# Side-chain changes in a nanobody designed against a DUF1934 protein

A loop phenylalanine stood out in the site on the target, a DUF1934 domain-containing protein from Oscillospiraceae. The starting binder, a 116-residue nanobody, cradled its ring between framework and CDR3 side chains.

Target sequence: MEKQVFINIEGSHSGPEDSYSSQTNTQGVLRLLENGYELSYEEPDDELKGCVTTLLIEDGGLVTMTRDGAYTTQMVMERGQRHVCHYATPFGDMLLGIFAKKVESSVTEDGGELLLHYTIDVNADLASSNELKITVSGQ

Starting binder sequence: EVQLVESGGGLVQAGGSLRLSCAASGSTKSFLLMGWYRQAPGKQRVVVASISSSGNTDYSNSVKGRFTISRDNAKNTVYLQMNSLKPEDTAVYYCWLFTVNLVLYWGQGTQVTVSS

Computed backbone of the complex, before any changes:
């Protein structure tokens, strides 16, 4: 099953010296999978123009965020766990630690809400704290 | 969109010093990491130094103790102080910036030439 959906994205980012928040709307595709859901959308942020983000929302509470653009990144989010994201650059890989404090989904084939609270570290040094609320609705 | 402009390169004798600057222009989100990489003729690009948004620094083994990365808290500007320069440090030096959206920007580079 695959359907077009409306997506509202509310995000906040906190660093040592700054913070900001945003809210935006876009459209994407929701797919029912054997063990969860897949949500795909073109990034509406100007910085991410041309990138496609895919959220694989698994029944067991694992969420994988993949961004395909100039480079492919994959962030694995599992509540209470730190996962390493390899970010390929022209001068080598950077290693990012992704620690999810909250991974909560009510997403079904009829839509719902995905709530992600996670931190990003670079070489084990905390660089940002992030909150992401993604709301999916039908036509 | 972000543009990065490097400056401060040039010709210097071995044992000398240079200070590179990198200024970011345009609208930037919060950053995770800023840094420098270099590429010598016919060689692969290698990371030289980085500084996180929390101020923590990291260096390649070849420059530890000789190079210092820093940033201006009031501006999106990063510096690379290069002391005790060696002919092996000859390269084009590129500034880079990695944002919270996981977007990497880099500049056009500045040439550093160390004569023996």
């Amino acid at each position: 099953m695959e359907k077009q959906v409306f997506i509202n994205i509310e995000g906040s980012h906190s660093g040592p010296e700054d913070s900001y928040s945003s809210q935006t709307n876009t459209q994407g595709v929701l797919r029912l999978l054997e063990n969860g859901y897949e949500l795909s959308y073109e990034e509406p942020d100007d910085e991410l123009k041309g990138c496609v983000t895919t959220l694989l929302i698994e029944d067991g509470g694992l969420v994988t965020m993949t961004r395909d653009g100039a480079y492919t990144t994959q962030m694995v989010m599992e509540r209470g766990q730190r996962h390493v994201c390899h970010y390929a650059t022209p001068f080598g890989d950077m290693l990012l630690g992704i620690f999810a404090k909250k991974v909560e989904s009510s997403v079904t084939e009829d839509g719902g809400e995905l709530l992600l609270h996670y931190t990003i570290d670079v070489n084990a040094d905390l660089a940002s704290s992030n909150e992401l609320k993604i709301t999916v609705s039908g036509q | 969109e972000v543009q990065l402009v490097e400056s401060g390169g040039g010709l210097v004798q071995a044992g000398g010093s240079l200070r590179l600057s990198c200024a970011a222009s345009g609208s930037t989100k919060s950053f995770l990491l800023m840094g420098w990489y270099r590429q010598a003729p016919g060689k692969q690009r290698v990371v030289v130094a980085s500084i996180s948004s929390s101020g923590n620094t990291d260096y390649s083994n070849s420059v530890k103790g000789r190079f210092t990365i820093s940033r201006d808290n009031a501006k999106n500007t990063v510096y690379l102080q290069m002391n005790s320069l060696k002919p092996e440090d000859t390269a084009v030096y590129y500034c880079w910036l990695f944002t919270v959206n996981l977007v990497l920007y880099w500049g056009q580079g500045t040439q550093v030439t160390v004569s023996s």

With each chain numbered sequentially, that phenylalanine was target F91. Elsewhere, the binder's CDR3 met the target's acidic E47, while CDR1 and CDR2 lay along target residues P16 to Y20 and V122 to A127. All structures and outcomes here were computed predictions, and no affinity was measured. Each variant was made from the running best and compared with it, and only improvements were carried forward.

## 1. N56P and V103L

Binder N56 in CDR2, hydrogen-bonded to target D125, became proline, and V103 in CDR3, resting against target E47, became leucine. The variant's predicted grip on the target was looser than before. P56 hardly reached D125, L103 lay against target L48, and the binder shifted, losing some contact with target P90 and F91. Proline's inability to donate a hydrogen bond may have contributed, but neither mutation was tested alone.

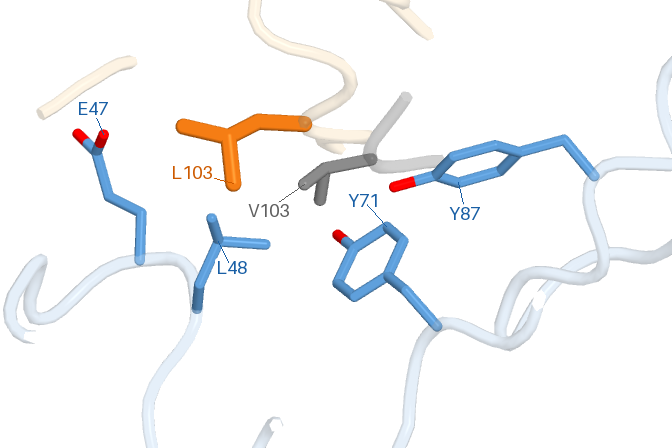
V103L is shown with the old side chain in gray, the new one in orange, and target E47, L48, Y71 and Y87 in blue. Dashes in these pictures mark polar contacts in a single prediction; a bond that most other predictions lack is treated as absent in the text.

## 2. K29V

Valine replaced binder K29 in CDR1, which had leaned on target Y20 and formed a salt bridge with D45. In the prediction, this mutant looked like a step backward. V29 found no lasting contact, and the binder adopted a different pose. A short, branched side chain probably could not span the distance that lysine had covered.

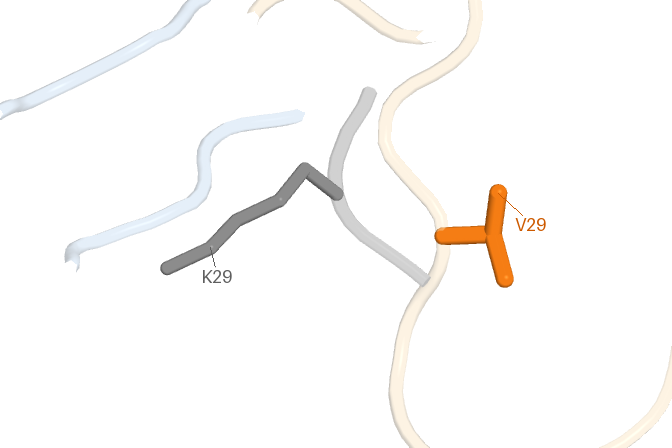
K29V is shown with the old binder overlaid on the new pose and no target residue near enough to draw.

## 3. N56R and T99R

Arginine replaced both binder N56, hydrogen-bonded to target D125, and CDR3 residue T99, hydrogen-bonded to target E47. The pair left predicted affinity about where it was. R99 formed a salt bridge with E47, while R56 touched D125 without the hydrogen bond. Binder K29 also lost its salt bridge to target D45, so gains and losses may have cancelled.

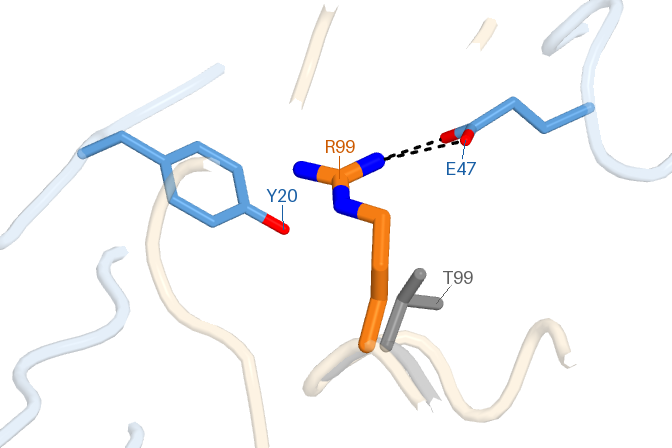
T99R is shown with target Y20 and E47.

## 4. L32A and W96M

Binder L32 in CDR1, nestled against target V122 and A127, became alanine, and W96 in CDR3, against target F91 and M94, became methionine. The variant was modelled as a compromised binder. A32 made a backbone hydrogen bond to target S128, M96 only grazed M94, and the pose shifted. Both mutations removed hydrophobic bulk that may have seated the binder, although this variant could not separate their effects.

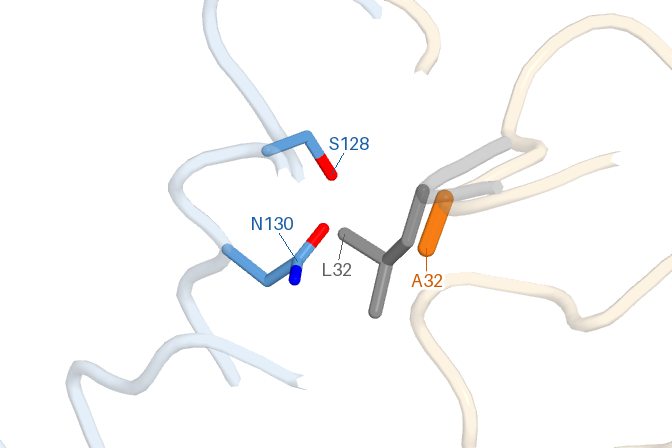
L32A is shown with target S128 and N130, with the old binder overlaid on the new pose.

## 5. L33A and N101K

Binder L33 in CDR1, which touched target V122, became alanine. N101 in CDR3, which touched target L48 and hydrogen-bonded to E47 and R67, became lysine. The computed grip was neither noticeably tighter nor looser. A33 scarcely reached V122, while K101 kept the backbone bond to R67, met target Y20 and paired with D45. Binder K29 lost its own bridge to D45, suggesting that one lysine had simply taken over from another.

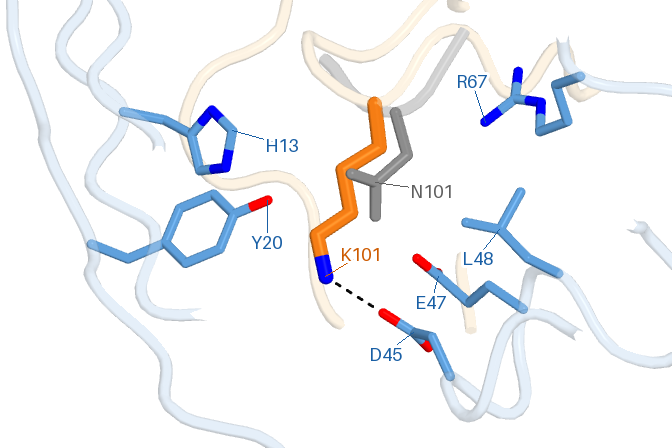
N101K is shown with target Y20, D45, E47, L48 and R67.

## 6. W96M

Binder W96, the neighbour of target F91 and M94, was changed to methionine alone. In the prediction, the change looked like a wash. M96 held no consistent contact, but other CDR3 residues gained contacts with target H13, R67 and Y71. The setback in variant 4 therefore probably arose from L32A, either alone or in combination with W96M.

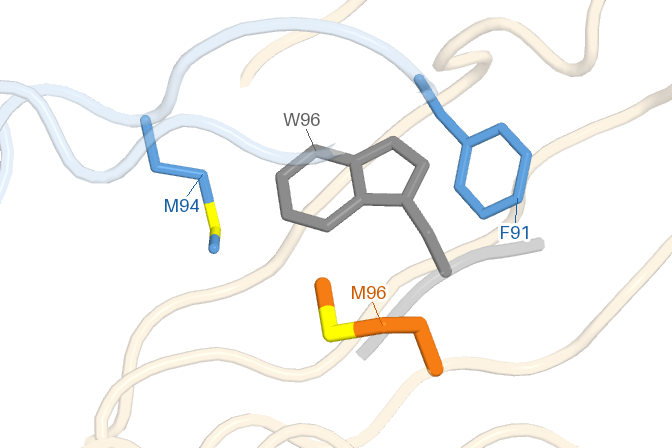
W96M is shown with target F91 and M94.

## 7. K29Y

Tyrosine replaced binder K29, the partner of target Y20 and D45. The mutation weakened predicted affinity. Y29 made only a backbone hydrogen bond to Y20, and the binder shifted, separating its framework Y37 from target F91. Because the D45 salt bridge had vanished without penalty in variants 3, 5 and 6, lysine's flexible fit against Y20 may have mattered more than that bridge.

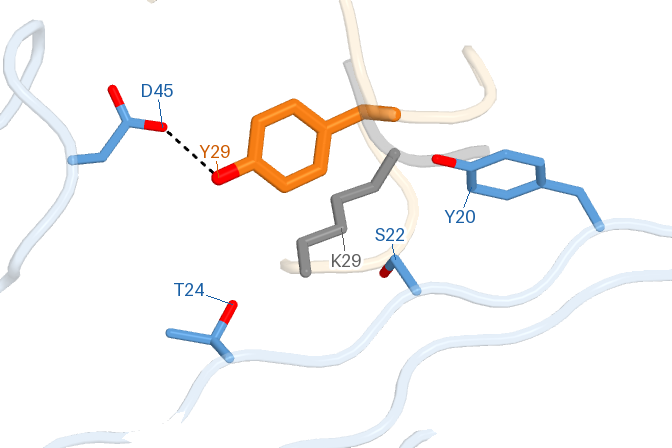
K29Y is shown with target Y20, S22, T24 and D45, with the old binder overlaid on the new pose.

## 8. Y105V

Binder Y105 in CDR3, which lay against target E47 and hydrogen-bonded to it, became valine. The variant was modelled as roughly equivalent to the running best. V105 made no persistent contact, while binder N101 settled against E47. With T99 and N101 also serving that glutamate, the tyrosine was probably redundant.

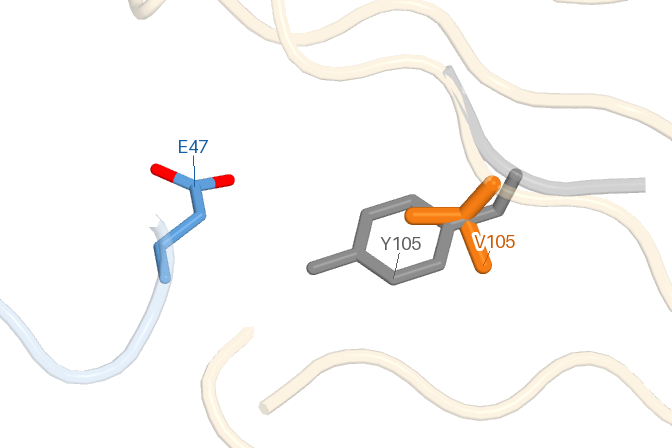
Y105V is shown with target E47.

## 9. S30V

Valine replaced binder S30 in CDR1, which had hydrogen-bonded to target D18. The predicted grip was tighter than before, and this variant became the running best. V30 fitted against target H13, D18 and S19. Its branched, nonpolar side chain likely gained more from covering this surface than serine had from a hydrogen bond for which water could compete.

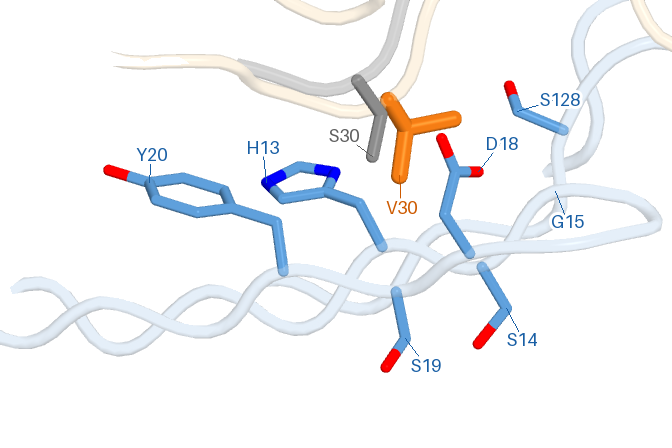
S30V is shown with target H13, S14, D18, S19 and Y20.

## 10. S53N and S54R

In CDR2 of the running best, S53 touched target P16 and hydrogen-bonded to the A127 backbone, while S54 hydrogen-bonded to target D125. They became asparagine and arginine, respectively. The mutant looked like an improvement in the prediction, and both mutations were carried forward.

N53 kept the serine's interactions and also pressed against A127. R54 lay along P16 and D125 and hydrogen-bonded to the backbone of target L126. The longer side chains probably added surface contact while still supplying hydrogen bonds, although their separate shares were unresolved.

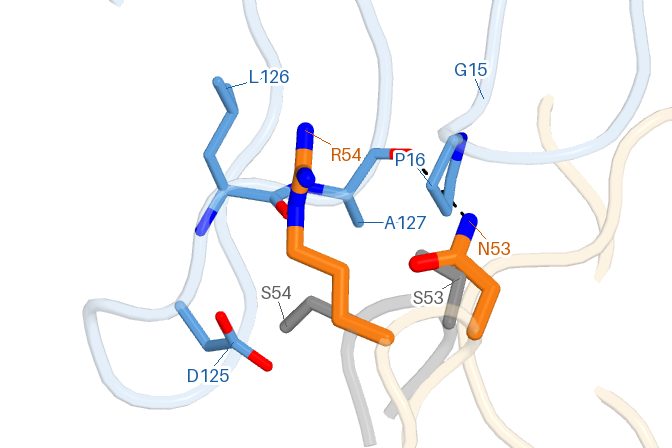
S53N and S54R are shown with target G15, P16, D125, L126 and A127.

## 11. L33M

Binder L33, resting on target V122, became methionine. Predicted affinity remained essentially as it was. M33 kept that contact, and neighbouring L32 also met V122. A flexible hydrophobic side chain of similar size apparently did the same job as leucine.

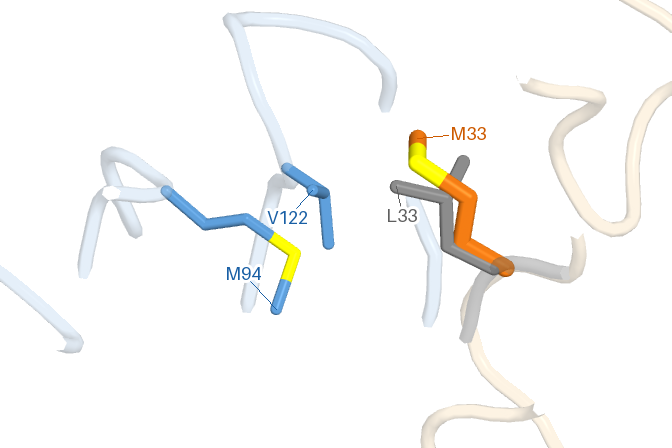
L33M is shown with target M94 and V122.

## 12. R54G

Glycine replaced binder R54, which had engaged target P16, D125 and the L126 backbone. The variant was modelled as a poorer binder. G54 made only glancing contact with P16, and the other interactions disappeared. This suggested that the arginine side chain contributed to the interface, although glycine may also have made the loop more flexible.

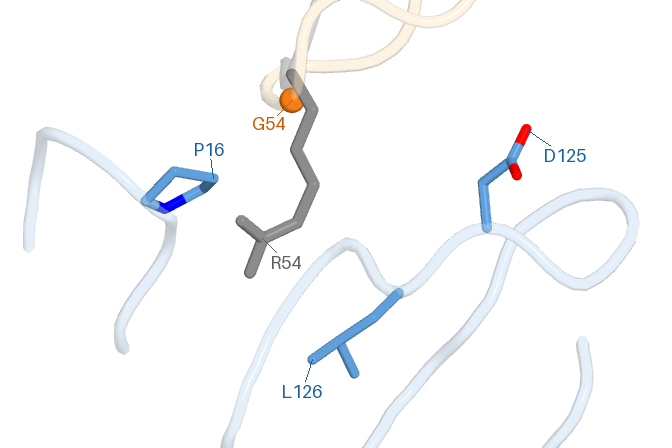
R54G is shown with target P16, D125 and L126.

## 13. K29Y and F98Y

Tyrosine replaced both binder K29, then contacting target Y20, D45 and E47, and CDR3 residue F98, seated against target Y87, M94 and L96. The computed grip loosened. Y29 still touched Y20 and E47 but lacked lysine's hydrogen bond and salt bridge, and Y98 lost L96. K29Y had already been unfavorable alone, so any cost of adding a hydroxyl to the hydrophobic patch remained uncertain.

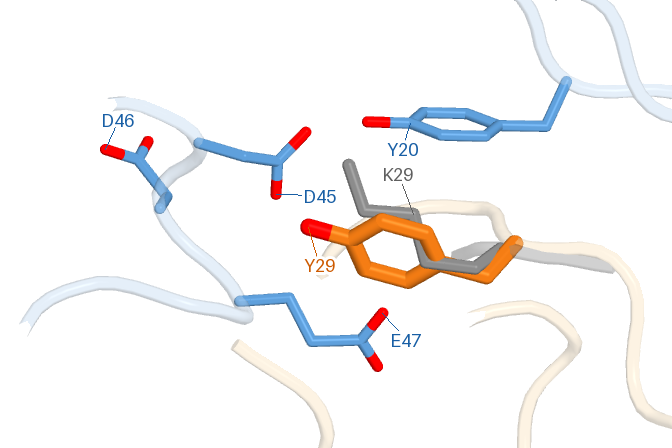
K29Y is shown with target Y20, D45, D46 and E47.

## 14. N53I and V100Y

Binder N53, which touched target P16 and hydrogen-bonded to the A127 backbone, became isoleucine. V100 in CDR3, beside target H13, became tyrosine. In the prediction, this looked like a large step backward. I53 retained only P16, while Y100 spread across target H13, G15 and S128, and binder V30 lost its contact with H13. The missing hydrogen bond, crowding by the larger ring, or both could have been responsible.

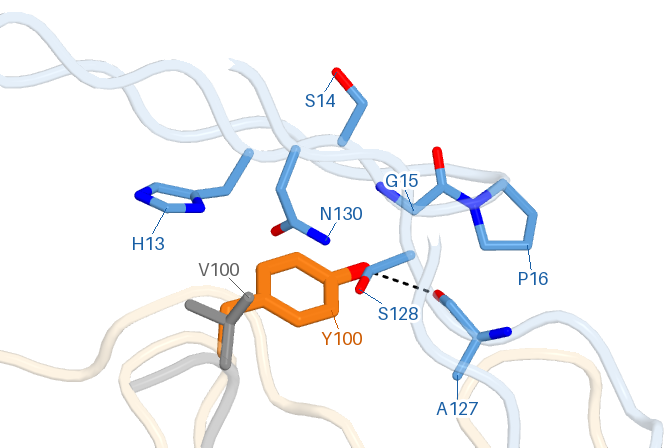
V100Y is shown with target H13, G15, P16, A127 and S128.

## 15. N56D and V103H

Binder N56, hydrogen-bonded to target D125, became aspartate, and V103, against target E47 and Y71, became histidine. The pair sharply weakened predicted affinity. D56 had no stable partner, H103 hydrogen-bonded to target E43 and touched L48, and the pose shifted. Binder K29 left target Y20, and binder E1 approached the like-charged target D46 and E47. Repulsion between D56 and D125 was a plausible cause, but the histidine could not be excluded.

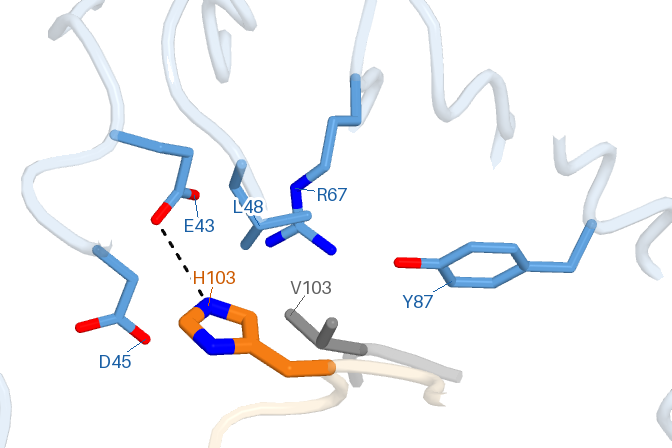
V103H is shown with target E43, D45, L48, R67 and Y87, with the old binder overlaid on the new pose.

## 16. V30S

Binder V30, by then touching target H13, S14, D18 and S19, was returned to serine. The variant was modelled as a weaker binder than the running best. S30 merely brushed target Y20 and did not recover its original bond to D18. The reversal supported the inference from variant 9 that valine filled this surface better.

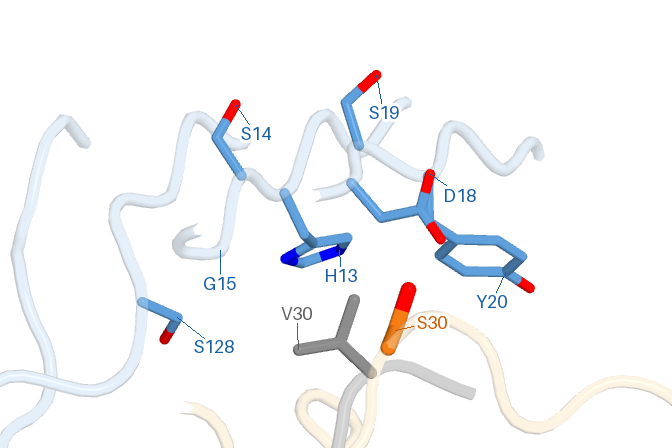
V30S is shown with target H13, S14, D18, S19 and Y20.

## 17. F31Y and T99K

Binder F31 in CDR1, in marginal contact with target D18, became tyrosine, and T99, hydrogen-bonded to target E47, became lysine. The predicted grip tightened, and both mutations entered the running best. K99 formed a salt bridge with E47, whereas Y31 had no sustained contact. Binder V30 and V100 gained contact with target Y20, while K29 lost D45 and E47.

The new charge pair was a plausible contributor, but neither mutation was isolated. Arginine had made the same bridge in variant 3, alongside N56R, without a net gain.

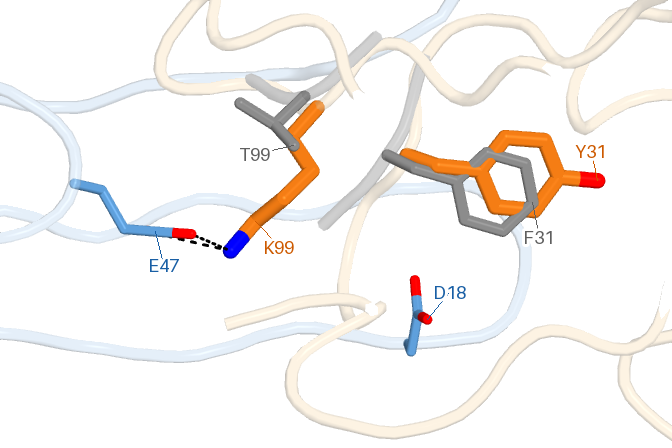
T99K and F31Y are shown with target D18 and E47.

## 18. L33F

Phenylalanine replaced binder L33, which still lay against target V122. The mutant looked like a step backward in the prediction. F33 touched V122 as well, so the contacts did not explain the result. Since methionine, and alanine in a double mutant, had been tolerated, the rigid ring may have been too bulky.

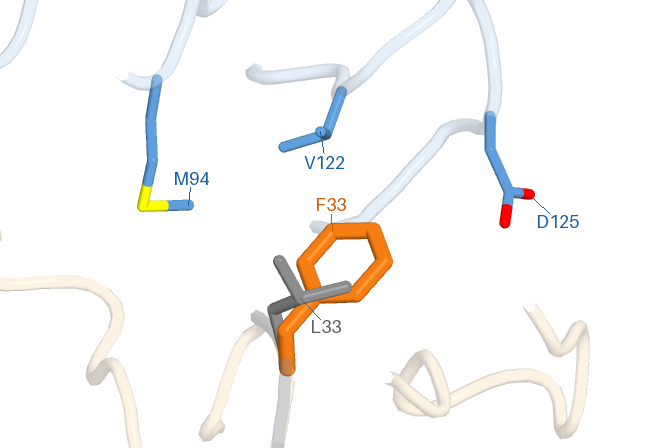
L33F is shown with target M94, V122 and D125.

## The final design and what the target favored

The overall best was variant 17, carrying S30V, F31Y, S53N, S54R and T99K. It was predicted to bind far better than the starting design, and its interface was modelled with confidence.

Final binder sequence: EVQLVESGGGLVQAGGSLRLSCAASGSTKVYLLMGWYRQAPGKQRVVVASISNRGNTDYSNSVKGRFTISRDNAKNTVYLQMNSLKPEDTAVYYCWLFKVNLVLYWGQGTQVTVSS

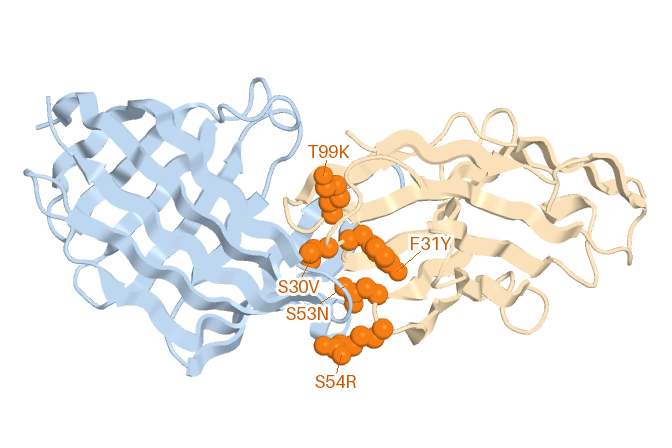
The final complex is shown with the target in pale blue, the binder in pale orange, and side chains that differ from the start as orange spheres.

The predictions favored a binder that kept a largely hydrophobic core. Binder Y37, R45, V47, W96 and L104 surrounded target F91, while F98 covered target Y87, M94 and L96. Most of this core was never varied, although methionine was tolerated at position 96.

Around the core, the predictions favored valine at binder position 30, against target D18 and S19, and a long hydrogen-bond donor, arginine, at 54, reaching the target L126 backbone. They also favored lysine at 29, beside target Y20, and a non-aromatic hydrophobic residue at 33, against target V122. Support was less direct, coming from paired mutations, for leucine at 32, asparagine at 53 and 56, valine at 100 and 103, and lysine at 99 opposite target E47.

The changes to avoid, according to the predictions, were valine or tyrosine at 29, serine at 30, phenylalanine at 33 and glycine at 54. The largest predicted losses came from pairs that removed a CDR2 hydrogen bond to target D125 or A127 while replacing a compact CDR3 valine with a ring.